# Mutating a nanobody against a barstar domain

The target was a barstar (barnase inhibitor) domain-containing protein from Erysipelotrichaceae, and its sequence here may be just one domain.

Target sequence: MKRMIELDPEKIRDKTSMSEYMTQTFFPDQRITNLDALRDSLSELEDDTAIVLTPAAVHAICQNPYAYKVLMVLGKSAEENPHLRIQFRNE

Starting nanobody (VHH): EVQLLESGGGLVQPGGSLRLSCAASGRISNTPMMAWFRQAPGKERELVSEIKVFNLKNYADSVKGRFTISRDNSKNTLYLQMNSLKPEDTAVYYCNALILIDGQIIQYWGQGTLVTVSS

Here is the predicted structure of the unmutated complex.
Amino acid sequence: MKRMIELDPEKIRDKTSMSEYMTQTFFPDQRITNLDALRDSLSELEDDTAIVLTPAAVHAICQNPYAYKVLMVLGKSAEENPHLRIQFRNE
Amino acid sequence: EVQLLESGGGLVQPGGSLRLSCAASGRISNTPMMAWFRQAPGKERELVSEIKVFNLKNYADSVKGRFTISRDNSKNTLYLQMNSLKPEDTAVYYCNALILIDGQIIQYWGQGTLVTVSS
Repeated sequence: MKRMIELDPEKIRDKTSMSEYMTQTFFPDQRITNLDALRDSLSELEDDTAIVLTPAAVHAICQNPYAYKVLMVLGKSAEENPHLRIQFRNE
Repeated sequence: EVQLLESGGGLVQPGGSLRLSCAASGRISNTPMMAWFRQAPGKERELVSEIKVFNLKNYADSVKGRFTISRDNSKNTLYLQMNSLKPEDTAVYYCNALILIDGQIIQYWGQGTLVTVSS
């Protein structure tokens, strides 16, 4: 596994935070401006990457509509790109 | 409008089993969480089990190893398989869901189904 990144639920609660977070964390040479751009960039990711979720992070994400949409994009991208996976960490 | 309808409750002897179902009606595209709660007479409602995104499951300590939560997304139905039932499992069991609708997450409750475990 080349990268393991623990997802910060506070960084994906809105479009501006998500855009900054995803650019800085995954795509420093790009500007991720919306969920469609995020999905496109994730589909082209070639470095093996695991997005790590804790139970607390999942709980927080499930309470925020935008964060939940971000999580769904990540989940669908992981199904479609073998270099990307979602990994759950025990409490 | 979304409605949750529980079924499968009844009277059963200690050590017996029941399977609860919760059918969701209406247009449901995304459910961040579905759960079973129960309320025994004179007690506060308590979480029994929940299932979240990516099939993440959680159980109250009192039911671990005996109850199994599951859902069928194609039927929008939540299940609770209850094995090795004890008199202390007697309660009204409620279905609960968080549902994404029109950019909002809205909580829904069913009307409940009674489970009685008695010798």

The site was a largely helical surface running from target P55 to G75, together with strand residues I86 and F88. Residues are numbered sequentially along each chain, not by an antibody scheme.

In the starting design, CDR1 residues N30 and P32 lay against target Y68. CDR2 residues K52, V53, F54 and L56 covered a mostly hydrophobic patch including target V58, L71, M72 and F88. In CDR3, L100 and I105 flanked target P65.

All structures and binding effects here were computed, not measured, and may be mistaken. Each variant was built on the running best and compared with it.

## V53I

V53I left predicted binding essentially unchanged. In CDR2, valine had touched target C62, Y68, L71 and M72, while isoleucine kept only Y68 and L71. The extra carbon apparently fitted without adding anything useful, and V53 stayed.

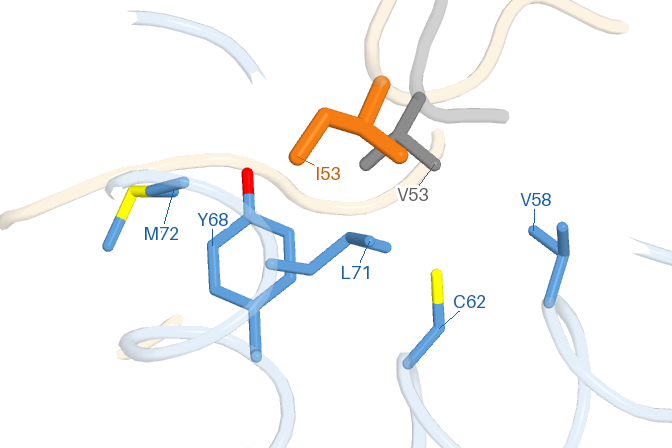
V53I near target C62, Y68, L71 and M72, with the old side chain in gray, the new one in orange and target residues in blue. In every panel, a dashed line is a polar contact in that particular model; only those that persist from model to model count as bonds in the text.

## L56V and L100P

With L56V and L100P, predicted affinity decreased. L56 had rested against target V58 and F88, and L100 against P65 and Y68, but the variant could not be placed reliably. Proline restricts the backbone and may have distorted CDR3, though the mutations were not tested separately. Neither was kept.

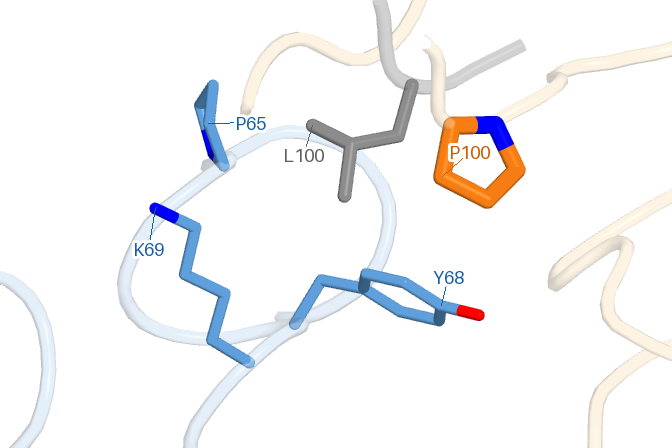
L100P with target P65, Y68 and K69.

## G103D

G103D improved predicted binding. Glycine, at this CDR3 position, had only grazed target P65. Aspartate formed a salt bridge with target K69, so the gain plausibly came from giving that positive charge a partner. This became the running best.

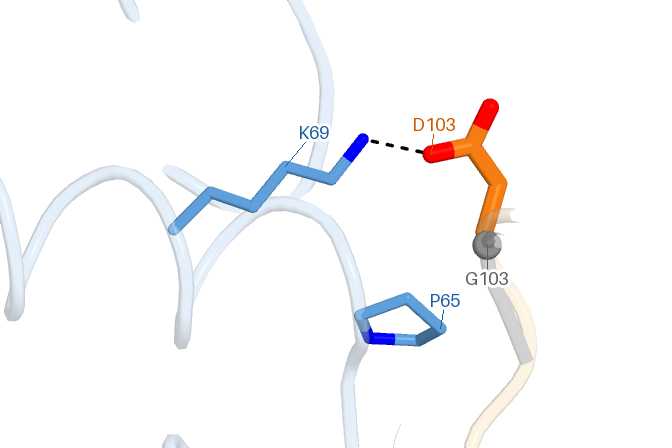
G103D with target P65 and K69.

## L100I and D103A

Predicted affinity fell sharply with L100I and D103A, and no dependable binding geometry emerged. Alanine cannot form the salt bridge to target K69, and isoleucine branches closer to the backbone than leucine, which could alter the fit against target P65 and Y68. Either might have been responsible, and both were dropped.

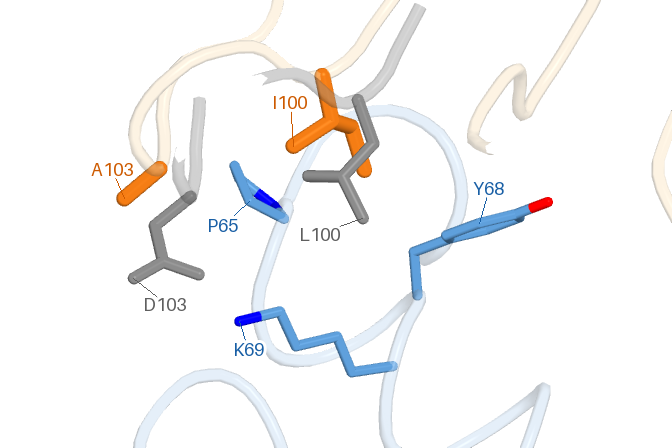
L100I and D103A with target P65, Y68 and K69.

## L100V and D103E

The L100V and D103E variant scored below the running best in predicted binding. Its placement was too uncertain to read contacts from. Glutamate preserved the charge but lengthened the side chain that had met target K69, while valine shortened the one beside P65 and Y68. Keeping the general chemistry was not enough to preserve the prediction.

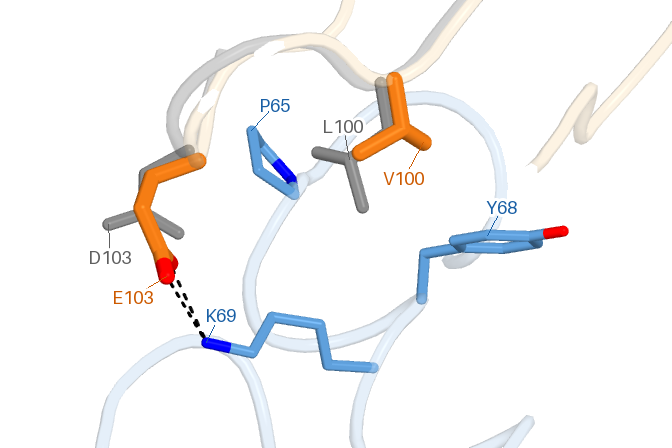
L100V and D103E with target P65, Y68 and K69.

## L56A

L56A reduced predicted binding. Leucine had spanned target V58 and F88, whereas alanine reached only F88. Binder V53 and F54 picked up contacts, including F54 with target L53 and M72, but these did not compensate. A methyl group was probably too small for this hydrophobic spot, and L56 was retained.

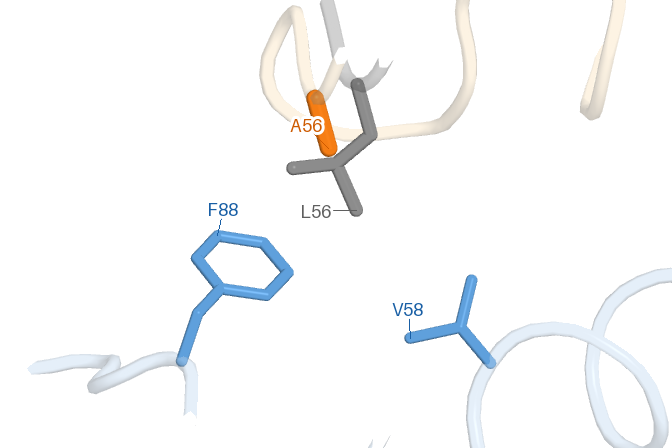
L56A with target V58 and F88.

## K52L

Predicted affinity increased with K52L. The CDR2 lysine had made only marginal contact with target V58, but leucine settled against V58, H59 and C62. Binder E50 also gained a hydrogen bond to target H59, and V53 a contact with C62. A branched hydrocarbon seemed to suit this surface better than a flexible, charged side chain. The mutation was carried forward.

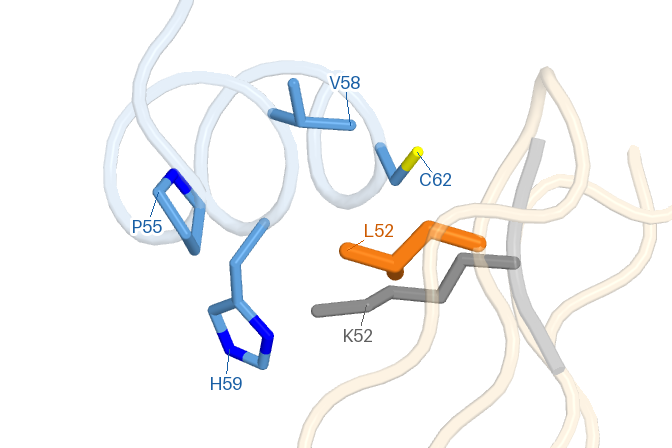
K52L with target P55, V58, H59 and C62.

## L52E

L52E greatly reduced predicted binding. Leucine's contacts with target V58, H59 and C62 gave way to a complex that could not be modelled with confidence. Burying a carboxylate there would likely be costly. With lysine and glutamate both behind leucine, the position appeared to prefer a nonpolar residue, and L52 stayed.

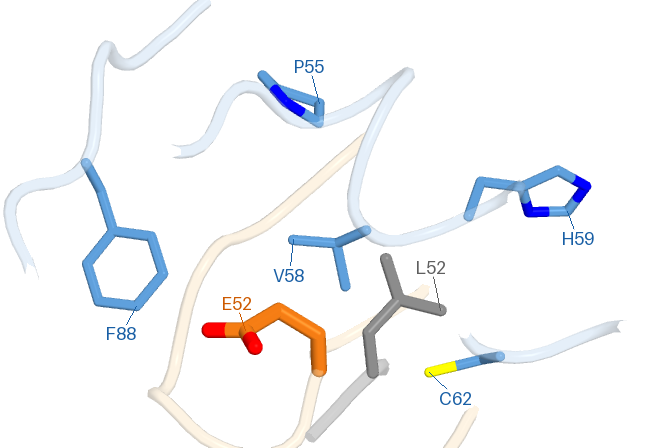
L52E with target P55, V58, H59, C62 and F88.

## F54Y and I105V

Combining F54Y and I105V made predicted affinity much lower. F54 had nestled among target L71, M72, G75, I86 and F88, and I105 had lain along Q63, N64 and P65. Tyrosine might have pushed a hydroxyl into greasy surroundings, and valine offered less surface. With no trustworthy pose and two changes at once, the cause remained open. Neither was kept.

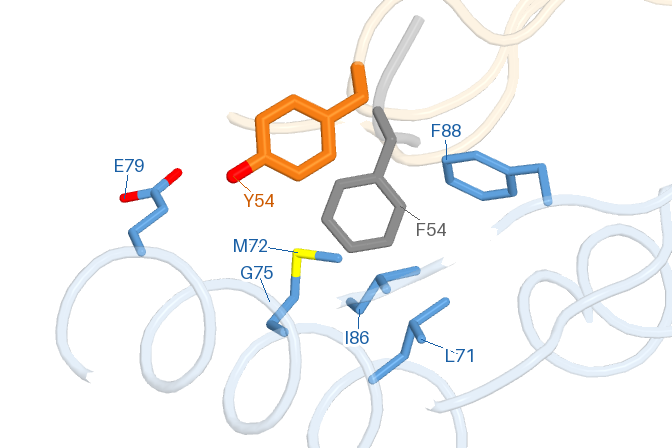
F54Y, with the variant laid onto the earlier design's pose, near target L71, M72, G75, I86 and F88.

## L56R and L98K

Predicted binding was reduced by L56R and L98K. Arginine kept the contact with target F88 but lost V58. In CDR3, L98 had skimmed target C62 and Q63, and lysine skimmed only Q63. Binder L52 also lost target H59 and C62 while gaining P55, and V53 changed partners. The added charges may have unsettled the CDR2 fit, and the variant was set aside.

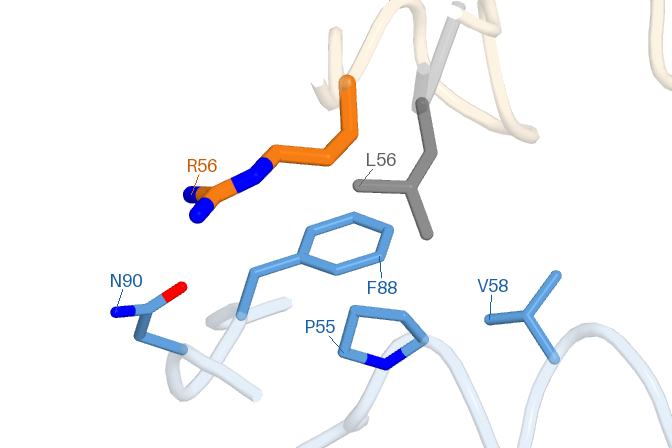
L56R with target P55, V58, F88 and N90.

## M33T and D103W

M33T with D103W brought a large decrease in predicted affinity. CDR1 position 33 stayed peripheral, trading faint contacts with target H59 and Q63 for one with C62. Tryptophan lay against target Y66 and K69 but could not replace the salt bridge, and binder L52 lost H59 and C62. Those losses may have outweighed the new contacts, though neither mutation was isolated. Both were discarded.

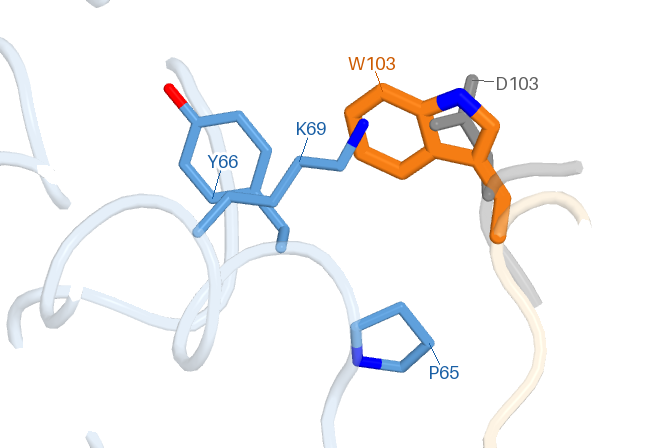
D103W with target P65, Y66 and K69.

## Q104E and I105L

The Q104E and I105L variant scored above the running best in predicted binding. Q104 had brushed target P65, while glutamate held no consistent contact. Leucine met the same target residues as isoleucine had: Q63, N64 and P65. These contacts did not explain the gain, and both mutations went forward together.

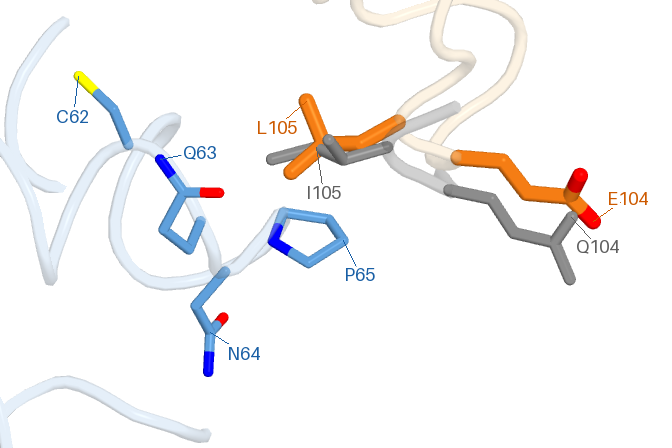
I105L and Q104E with target C62, Q63, N64 and P65.

## L56V and L100F

Predicted affinity was higher with L56V and L100F. In the running best, L56 had touched target P55 and V58, and valine added F88. Phenylalanine kept leucine's partners, target P65, Y68 and K69, perhaps covering them more fully with its ring.

Elsewhere, binder N30, E50 and D103 gained contacts with target Y68, H59 and K69 respectively, while V53 lost C62 and F54 lost I86. The pair became the running best. L56V had earlier accompanied a loss, which hints that proline was the problem then, although the background differed too.

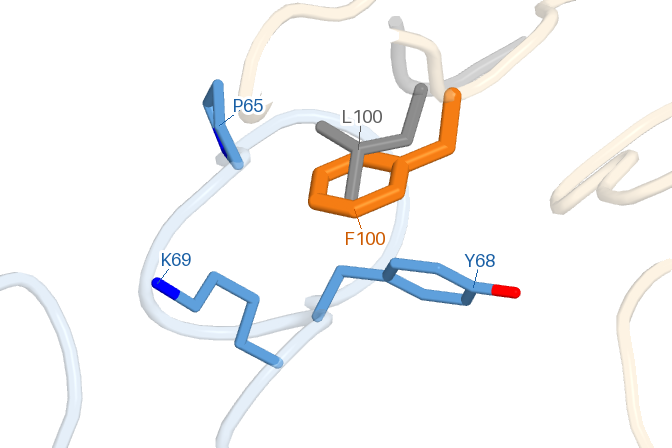
L100F with target P65, Y68 and K69.

## L98F

L98F lowered predicted affinity. Leucine had been at the fringe of target C62 and Q63. Phenylalanine made firmer contact with Q63, and binder V53 regained C62, so the contacts did not account for the decrease. L98 was retained.

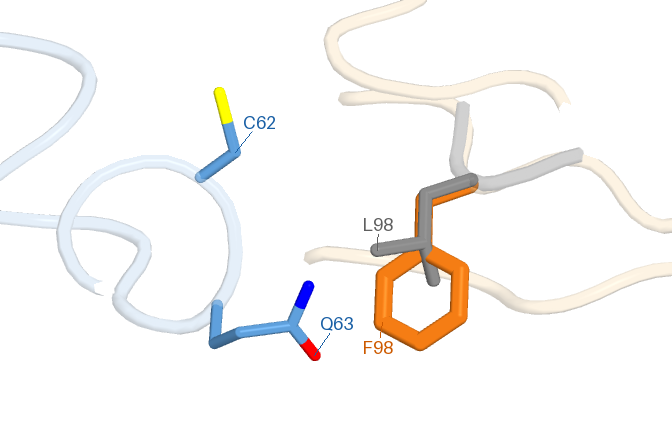
L98F with target C62 and Q63.

## N58H and L98H

With N58H and L98H, predicted binding was strongly reduced. Binder N58, in CDR2, had lightly touched target P55 and H59, and histidine kept only the slight P55 contact. H98 just reached target Q63, and binder E50 no longer pressed against H59. Disturbance around H59 may have contributed, but these small changes hardly explained so large a drop. Neither mutation was kept.

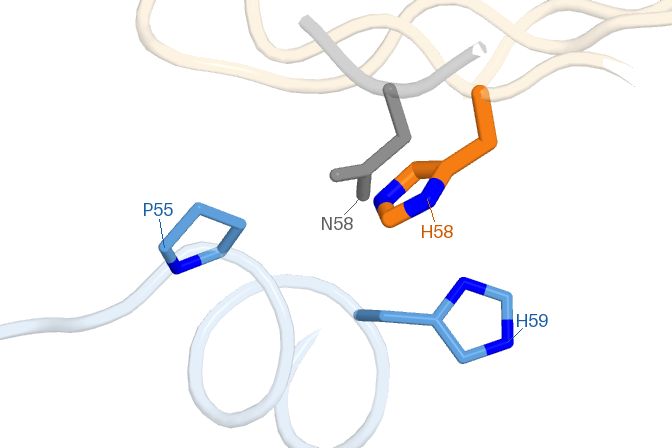
N58H with target P55 and H59.

## P32R

P32R scored far below the running best in predicted binding. Proline had sat against target C62 and Y68, whereas arginine found no lasting partner. Binder N30 lost its hydrogen bond and other contact with Y68, and E50 its close fit against H59. The compact, rigid proline probably both filled this spot and held CDR1 in shape, and it stayed.

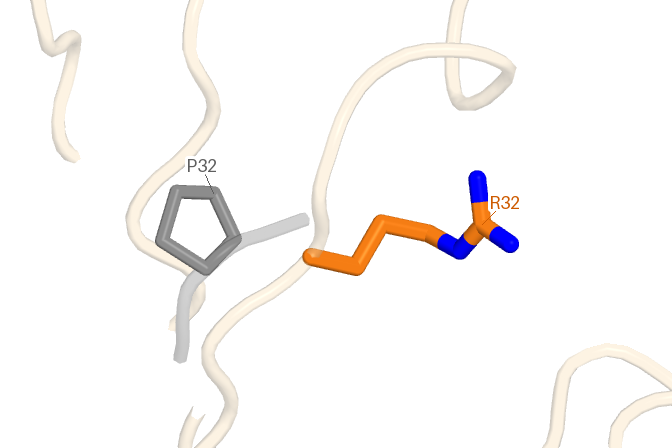
P32R, with the old binder laid onto the new pose and no target residue close enough to be drawn.

## The final design

The best design overall came from the L56V and L100F variant, and carried K52L, L56V, L100F, G103D, Q104E and I105L. Its predicted binding was far better than that of the starting nanobody, and its interface was modelled with confidence.

Final sequence: EVQLLESGGGLVQPGGSLRLSCAASGRISNTPMMAWFRQAPGKERELVSEILVFNVKNYADSVKGRFTISRDNSKNTLYLQMNSLKPEDTAVYYCNALIFIDDELIQYWGQGTLVTVSS

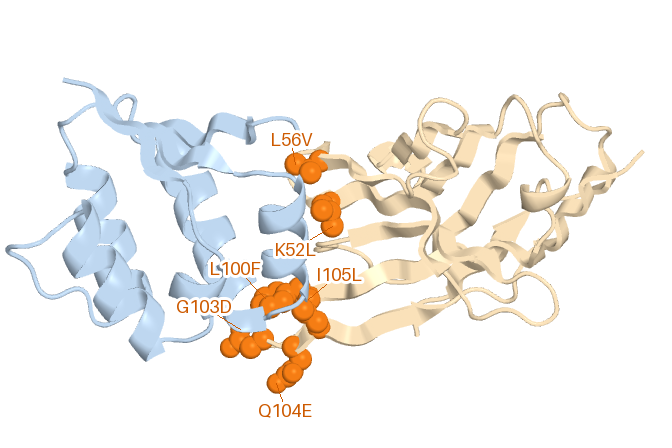
The whole final complex, with the target in pale blue, the binder in pale orange and side chains that differ from the start as orange spheres.

## What this target wants

The predictions favored a hydrophobic CDR2. That meant leucine at 52 against target V58, H59 and C62, valine or isoleucine at 53 by Y68, and a medium-sized aliphatic residue at 56 near P55, V58 and F88. Binder F54 covered target L71, M72 and F88, and its only replacement was tested in a pair.

In CDR3, they favored aspartate at 103 for the salt bridge to target K69. The best design also had phenylalanine at 100 over target P65, Y68 and K69, and leucine at 105 along Q63 to P65, though each arrived with a second mutation. In CDR1, proline was preferred at 32, beside target C62 and Y68. Binder N30 and E50 supplied hydrogen bonds to target Y68 and H59.

The predictions argued against charge at 52, alanine at 56, arginine at 32 and phenylalanine at 98. More tentatively, because the evidence came from paired mutations, they disfavored proline, isoleucine or valine at 100, arginine at 56, polar residues at 98 and any replacement of D103 that was tried.